# Fitting a helical minibinder to an MPN domain-containing protein

An arginine stands among the nonpolar side chains of a long helix in the target, an MPN domain-containing protein from Gammaproteobacteria. It offers a binder both a charged tip and a hydrocarbon stem. All structures and binding outcomes here were predicted by computer, and none came from an experiment.

Target sequence: MRARSRVRESTVVRTAPPEGAVRTREDRTISQALRILEQRLVGAGVLLNEVATCGAFFQLRLGSEEREHFEVAFLNAQHQLIAVERLFSGTVDGAEVHPRIVAQRALALNASAVLVAHNHPSGRSEPSALDRALTTRLKSALGLVAVRLLDHFVVTTREATSMAARGWV

Starting minibinder, 76 residues: SDEERRGLETMRRFLALVGFIVSLIPLDASEEQRKFFYDLIEEVVKLFLDDVDLPEIRREFLSRVRSLVEDVERRR

Predicted starting complex, target first:
Amino acid sequence: MRARSRVRESTVVRTAPPEGAVRTREDRTISQALRILEQRLVGAGVLLNEVATCGAFFQLRLGSEEREHFEVAFLNAQHQLIAVERLFSGTVDGAEVHPRIVAQRALALNASAVLVAHNHPSGRSEPSALDRALTTRLKSALGLVAVRLLDHFVVTTREATSMAARGWV
Amino acid sequence: SDEERRGLETMRRFLALVGFIVSLIPLDASEEQRKFFYDLIEEVVKLFLDDVDLPEIRREFLSRVRSLVEDVERRR
């Protein structure tokens, strides 16, 4: 097994979408725009403190993806954006998302809070029972290290569903 | 046509991106803050126009971006 190579290729820490996820000129152009957006927003310390804004942010990044991805936005105590990382890909049904890795990254970035999101390529934005179970595990794990889980969004091309708005966070 | 369909999808995604940037502009934004976000919108618009050559779609895109920015100015 080439564990170090696999970790780098499928790393839980990435700042941009994998090059292989961009198939057309239009996909490359939108990916470039999203990278510019991320760089500018992080540099400016932009606030992510409204449900609709946060949902739109993740929907732009994940809503059109063909595979499931799990992303985390790391925030300081003022809810200013520190970083956005795509930590898990391929299978996000709860068996592949590892709360300890989310906690590790939050501590490394000195984050006080996180927003998390994943997409459903099927187009169904309703959170599953597995999504709810994952959210409970994440909240518990992050709480032990004084990091607040503010929301979990399930996104599609058409919409973003806030689990916090449903009382599930 | 396929080109038109792709152009419309690209427009949809870029309008969502511009709308998101607009949503980040504070109601009490300083002139410096407004310039930051408007410059970012302009950069995004340029990327769209460099990618999509269909005149009707470019015209519709610019019209809708202008509407989003005007809504920001009305909220102040």

The binder's first two helices lay against the target helix bearing that arginine, Arg40. Each design was compared with the parent sequence, meaning the best one so far. Mutations always refer to the binder.

## Along the target's long helix

L47W, in binder helix 2, was computed to be strongly unfavorable. Leucine had rested against target Gln32 and Ala33, whereas tryptophan met Ala33 and Ile36. Binder Phe14 and Leu17 both lost contact with target Ala33, suggesting that the bulky indole disturbed the fit of its neighbors.

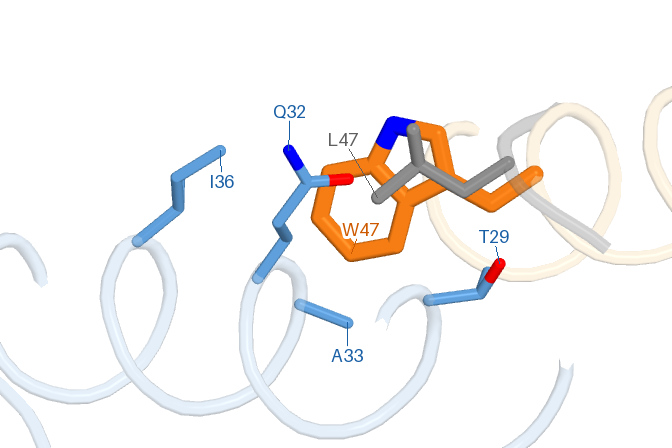
L47W near target Thr29, Gln32, Ala33 and Ile36, with the old side chain gray, the new one orange and the target residues blue. Throughout, dashed lines are the polar contacts of just the one model drawn; the description keeps to bonds found in a majority of the models.

L40M, also in helix 2, was computed to be unfavorable. Methionine kept leucine's contacts with target Leu37 and Arg40 and added Leu41. The contacts did not explain the decline, though ordering a more flexible side chain may have carried a cost.

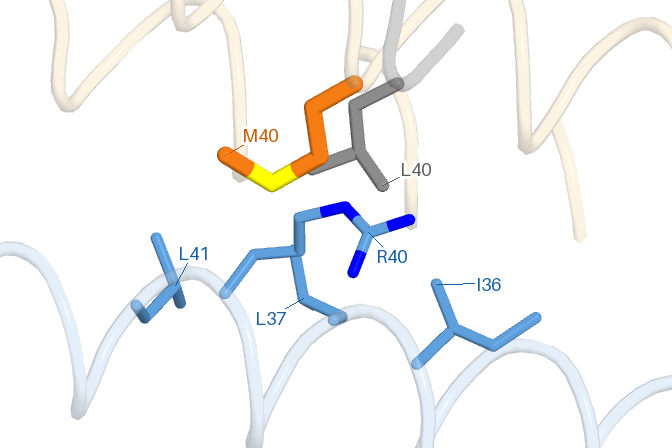
L40M beside target Ile36, Leu37, Arg40 and Leu41.

Pairing A16G in helix 1 with R64E in helix 3 gave an unfavorable prediction. Position 16 only grazed target Leu60 before and after, and position 64 never held a lasting contact. Glycine may have destabilized its helix, but the two effects were not separated.

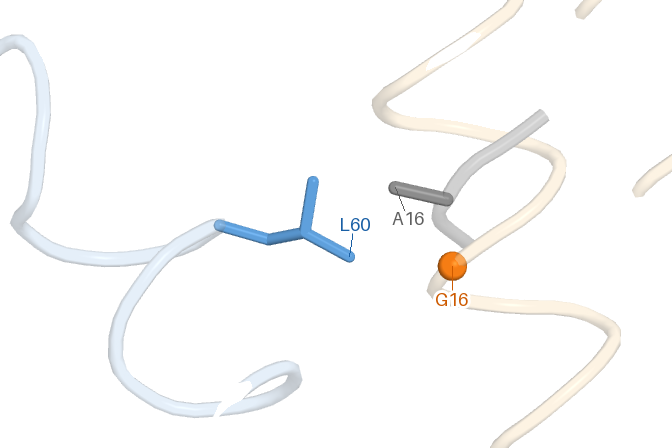
A16G next to target Leu60.

For F37Y, in helix 2, the computed effect was favorable. Phenylalanine had leaned on Val46, in the loop after the target's long helix, while tyrosine scarcely reached it, so the contacts did not account for the gain. A hydroxyl may suit a partly exposed position. Tyr37 entered the parent sequence.

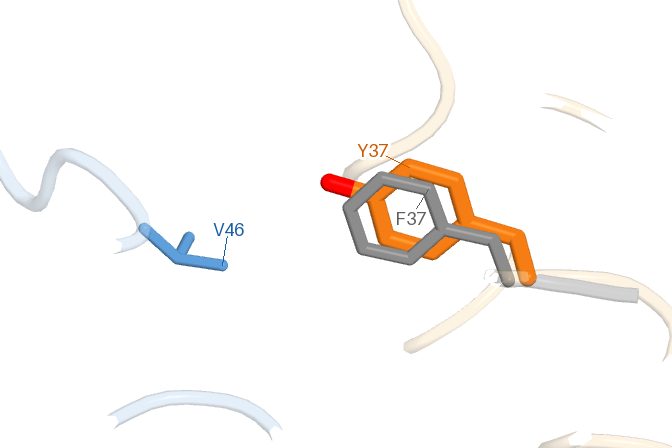
F37Y next to target Val46.

Together, E43Q and D51Q in helix 2 were computed to be unfavorable. The neutral amides gave up the salt bridges from binder Glu43 to target Arg40 and from binder Asp51 to target Arg25, although Gln51 touched target Glu26 and still hydrogen-bonded to Thr29. Either lost charge pair could have contributed.

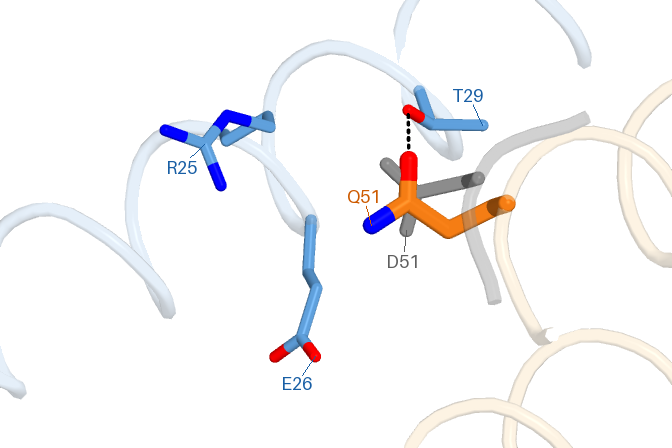
D51Q among target Arg25, Glu26 and Thr29.

## Around target Arg40 and the adjoining loop

The design combining F14L and L24Y in helix 1 was computed to be highly unfavorable. In the parent sequence, Phe14 covered target Thr29, Ile30 and Ala33, and Leu24 sat against target Leu41 and Val46. The mutant could not be placed reliably on the target, and neither mutation could be singled out.

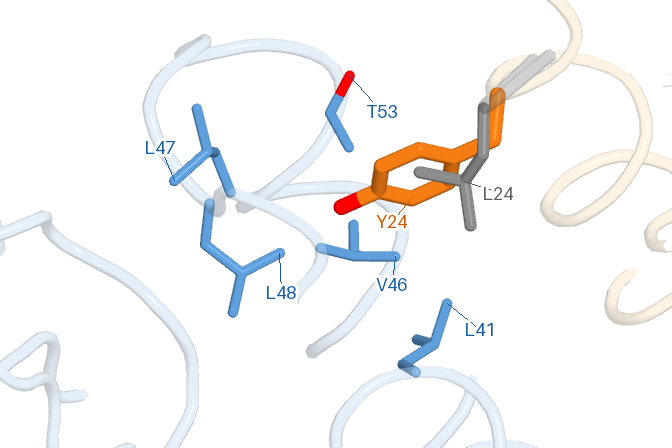
L24Y with target Leu41, Val46, Leu47, Leu48 and Thr53.

L24A alone gave a strongly unfavorable prediction. Alanine lost target Leu41 and only brushed Val46, which suggested that this hydrophobic patch needed the reach of leucine.

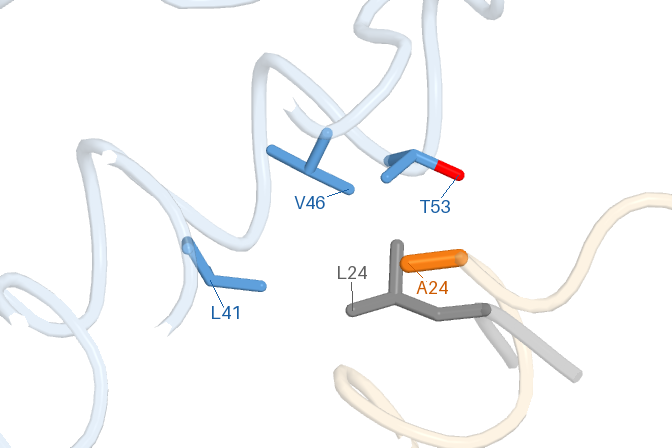
L24A with target Leu41, Val46 and Thr53.

F36W, in helix 2, was computed to be neutral and was not retained. Like phenylalanine, tryptophan lay against target Arg40 and Ala44. Either flat ring apparently served to cover the arginine's stem.

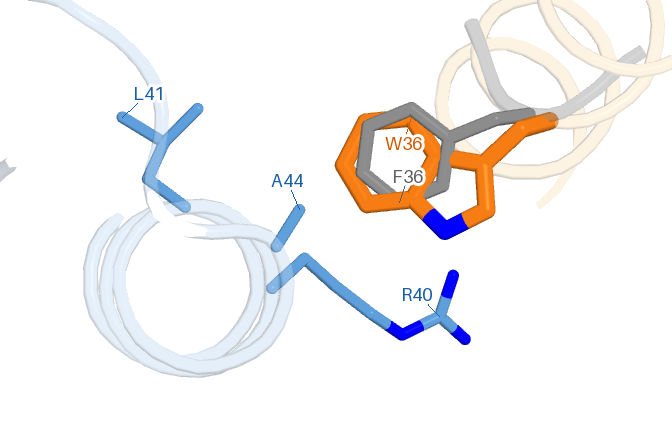
F36W beside target Arg40, Leu41 and Ala44.

At the same position, F36A was computed to be very unfavorable. Alanine kept neither of the ring's contacts, and binder Leu24 also lost target Leu41. The ring therefore seemed to support nearby packing as well as its own.

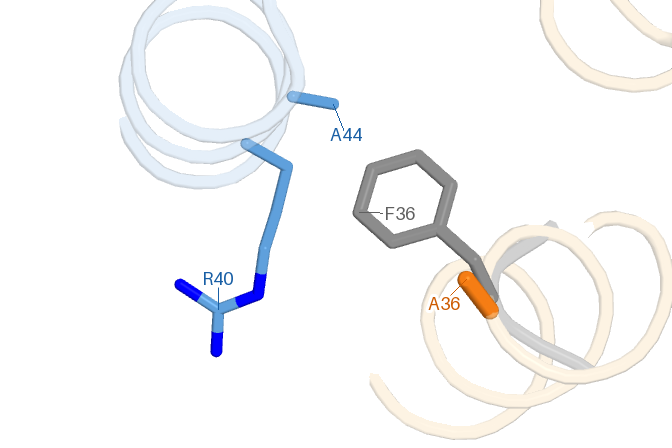
F36A beside target Arg40 and Ala44.

For R6N in helix 1 combined with L40D, the prediction was strongly unfavorable. Binder Arg6 had formed a salt bridge with target Glu26, and binder Leu40 had pressed against target Arg40. No dependable model of the new complex emerged. Burying a carboxylate can be costly even near an arginine, but that effect was not isolated from the loss of Arg6.

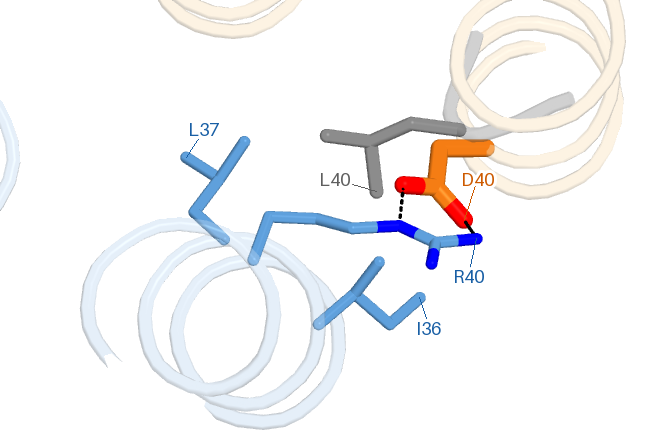
L40D near target Ile36, Leu37 and Arg40.

F36D was computed to be unfavorable by a wide margin. Aspartate made a backbone hydrogen bond with target Arg40 but no salt bridge, and the ring's packing against Arg40 and Ala44 disappeared. An opposite charge appeared to be a poor substitute for a broad nonpolar face.

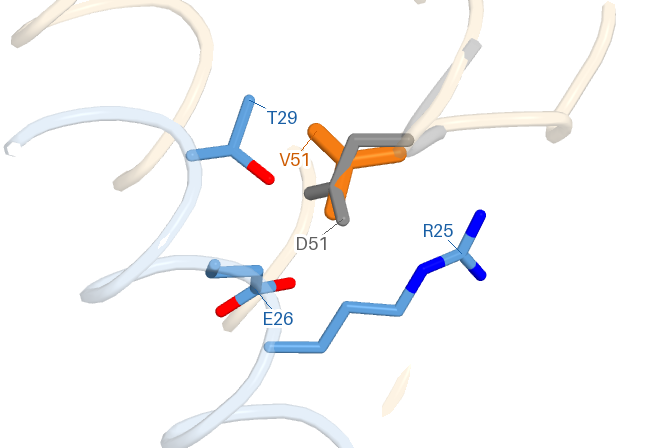
D51V among target Arg25, Glu26 and Thr29.

The design with R6H and D51V, which in order of testing came just before F36D, was computed to be neutral, leaving the parent sequence unchanged. His6 touched target Arg23 in place of the salt bridge to Glu26. Val51 exchanged aspartate's salt bridge and hydrogen bond for packing against target Arg25, Glu26 and Thr29. Binder Asp50 gained a backbone hydrogen bond to target Arg25, while binder Phe14 lost target Ala33. Gains and losses may have canceled.

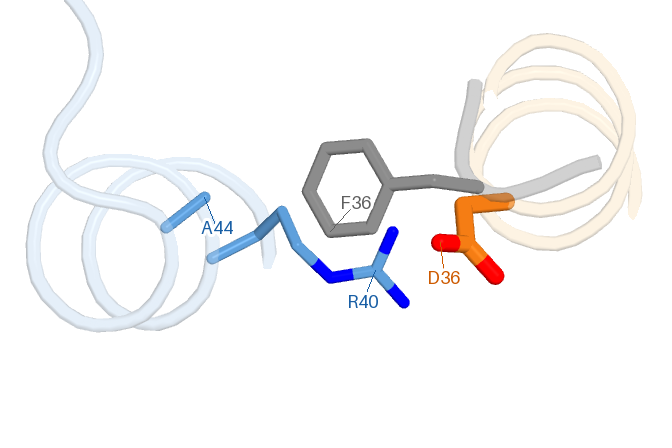
F36D beside target Arg40 and Ala44.

## The rim and the neighboring hydrophobic patch

A16K, joined by S30D in a binder loop, made no appreciable computed difference. Where alanine had skimmed target Leu60, lysine hydrogen-bonded to the backbone of target Thr157, and position 30 had no lasting contact in either form. An exposed hydrogen bond competes with water and may have added little. Neither mutation was kept.

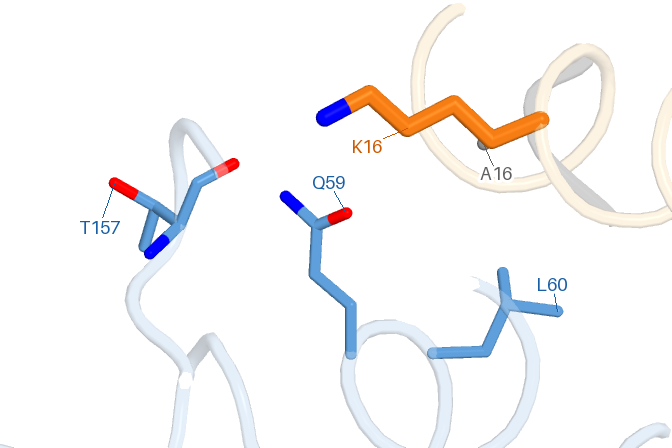
A16K near target Gln59, Leu60 and Thr157.

Y37R was computed to be unfavorable. Both side chains made only glancing contact with target Val46, leaving the cause unclear. Since phenylalanine had also ranked below tyrosine, the position may have preferred a ring with a polar tip.

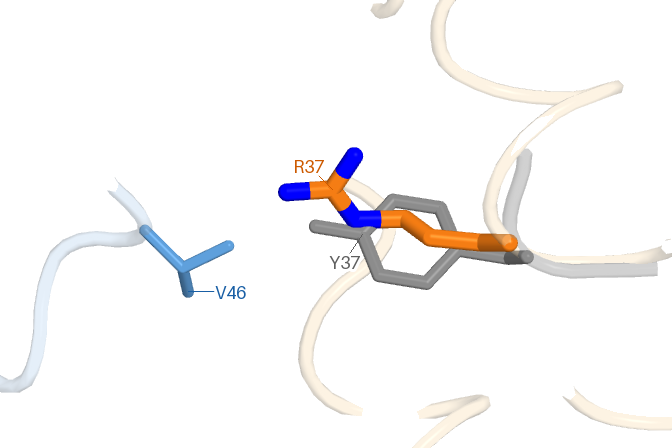
Y37R next to target Val46.

The combination of L24F and L40F gave a highly unfavorable prediction. Binder Leu24 had fitted against target Leu41 and Val46, and binder Leu40 against target Arg40, but the mutant's placement was uncertain. One or both rigid rings may have crowded the interface.

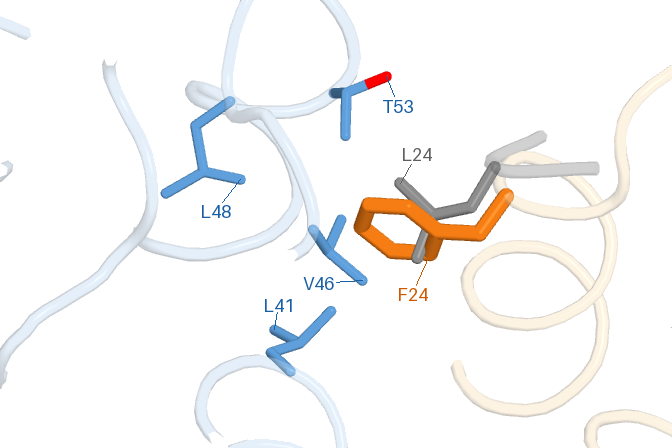
L24F with target Leu41, Val46, Leu48 and Thr53.

## The ends and middle of the long helix

D50E with D51V, at the end of helix 2, was computed to be favorable. Val51 again traded aspartate's polar bonds for packing against target Arg25, Glu26 and Thr29. Position 50, previously unengaged, made a backbone hydrogen bond to target Arg25. Binder Leu47 gained target Thr29, while binder Phe14 lost target Ala33. Much of this had also occurred in the neutral design with R6H and D51V, so the difference could have come from keeping Arg6 or from adding Glu50. Both D50E and D51V joined the parent sequence.

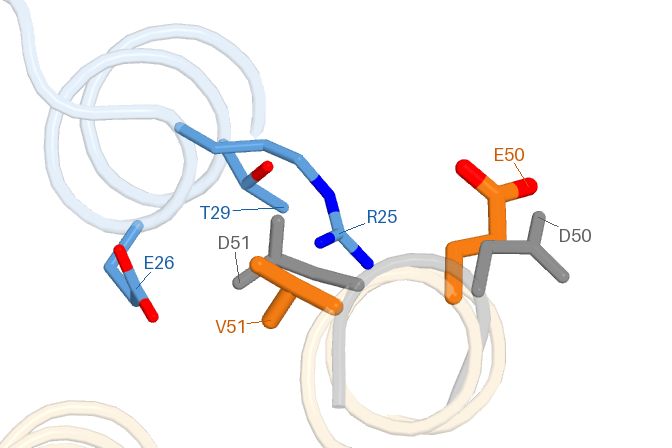
D51V and D50E with target Arg25, Glu26 and Thr29.

The computed effect of F36E was strongly unfavorable. Like aspartate, glutamate replaced the ring's packing with a backbone hydrogen bond to target Arg40, and binder Glu43 also lost its salt bridge to that arginine. A longer acid seemingly could not stand in for an aromatic surface either.

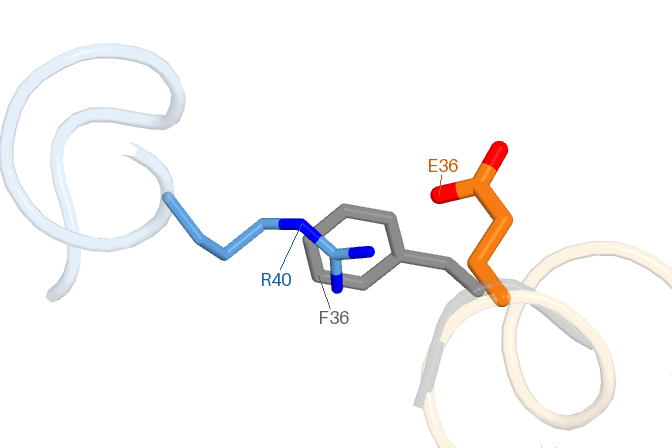
F36E beside target Arg40, with the old binder laid onto the new pose.

L17M, in helix 1, was computed to be favorable. Methionine kept leucine's contacts with target Ala33 and Leu60 and extended to Ile30 and Leu34, probably because its unbranched chain could thread between them. Binder Phe14 regained target Ala33, and binder Arg6 settled against target Glu26. Binder Arg13 swapped a salt bridge with target Asp27 for a hydrogen bond to the backbone of Leu60. Met17 was retained.

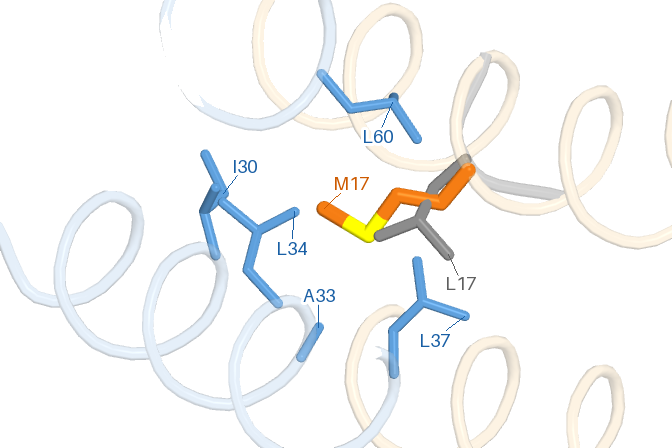
L17M among target Ile30, Ala33, Leu34, Leu37 and Leu60.

## The whole interface

The best design carried L17M, F37Y, D50E and D51V, and was computed to be far more favorable than the start, with a confidently predicted interface.

Final sequence: SDEERRGLETMRRFLAMVGFIVSLIPLDASEEQRKFYYDLIEEVVKLFLEVVDLPEIRREFLSRVRSLVEDVERRR

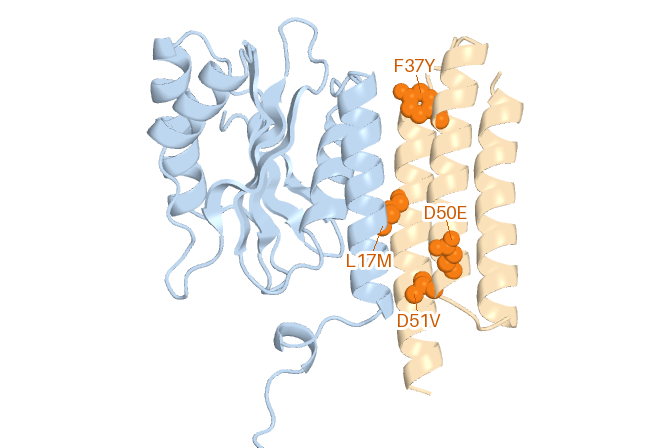
The final complex, with the target pale blue, the binder pale orange and the side chains that differ from the start as orange spheres.

The predictions favored a closely fitted hydrophobic core. Binder Phe14, Phe20 and Ile21 lined it, with Phe20 reaching from target Leu37 and Leu41 across to Thr53, Ala56, Phe57 and Leu60, though none of the three was tested alone. Methionine was preferred at binder position 17, and leucine at 24, 40 and 47. Target Arg40 was best met by an aromatic ring at binder position 36, alongside a salt bridge from Glu43. At the binder's edges, the predictions favored Tyr37 and the pairing of Glu50 with Val51.

They argued against shrinking position 24, putting methionine at 40 or tryptophan at 47, placing arginine at 37, and replacing the ring at 36 with alanine or an acid, however inviting the nearby positive charge might look.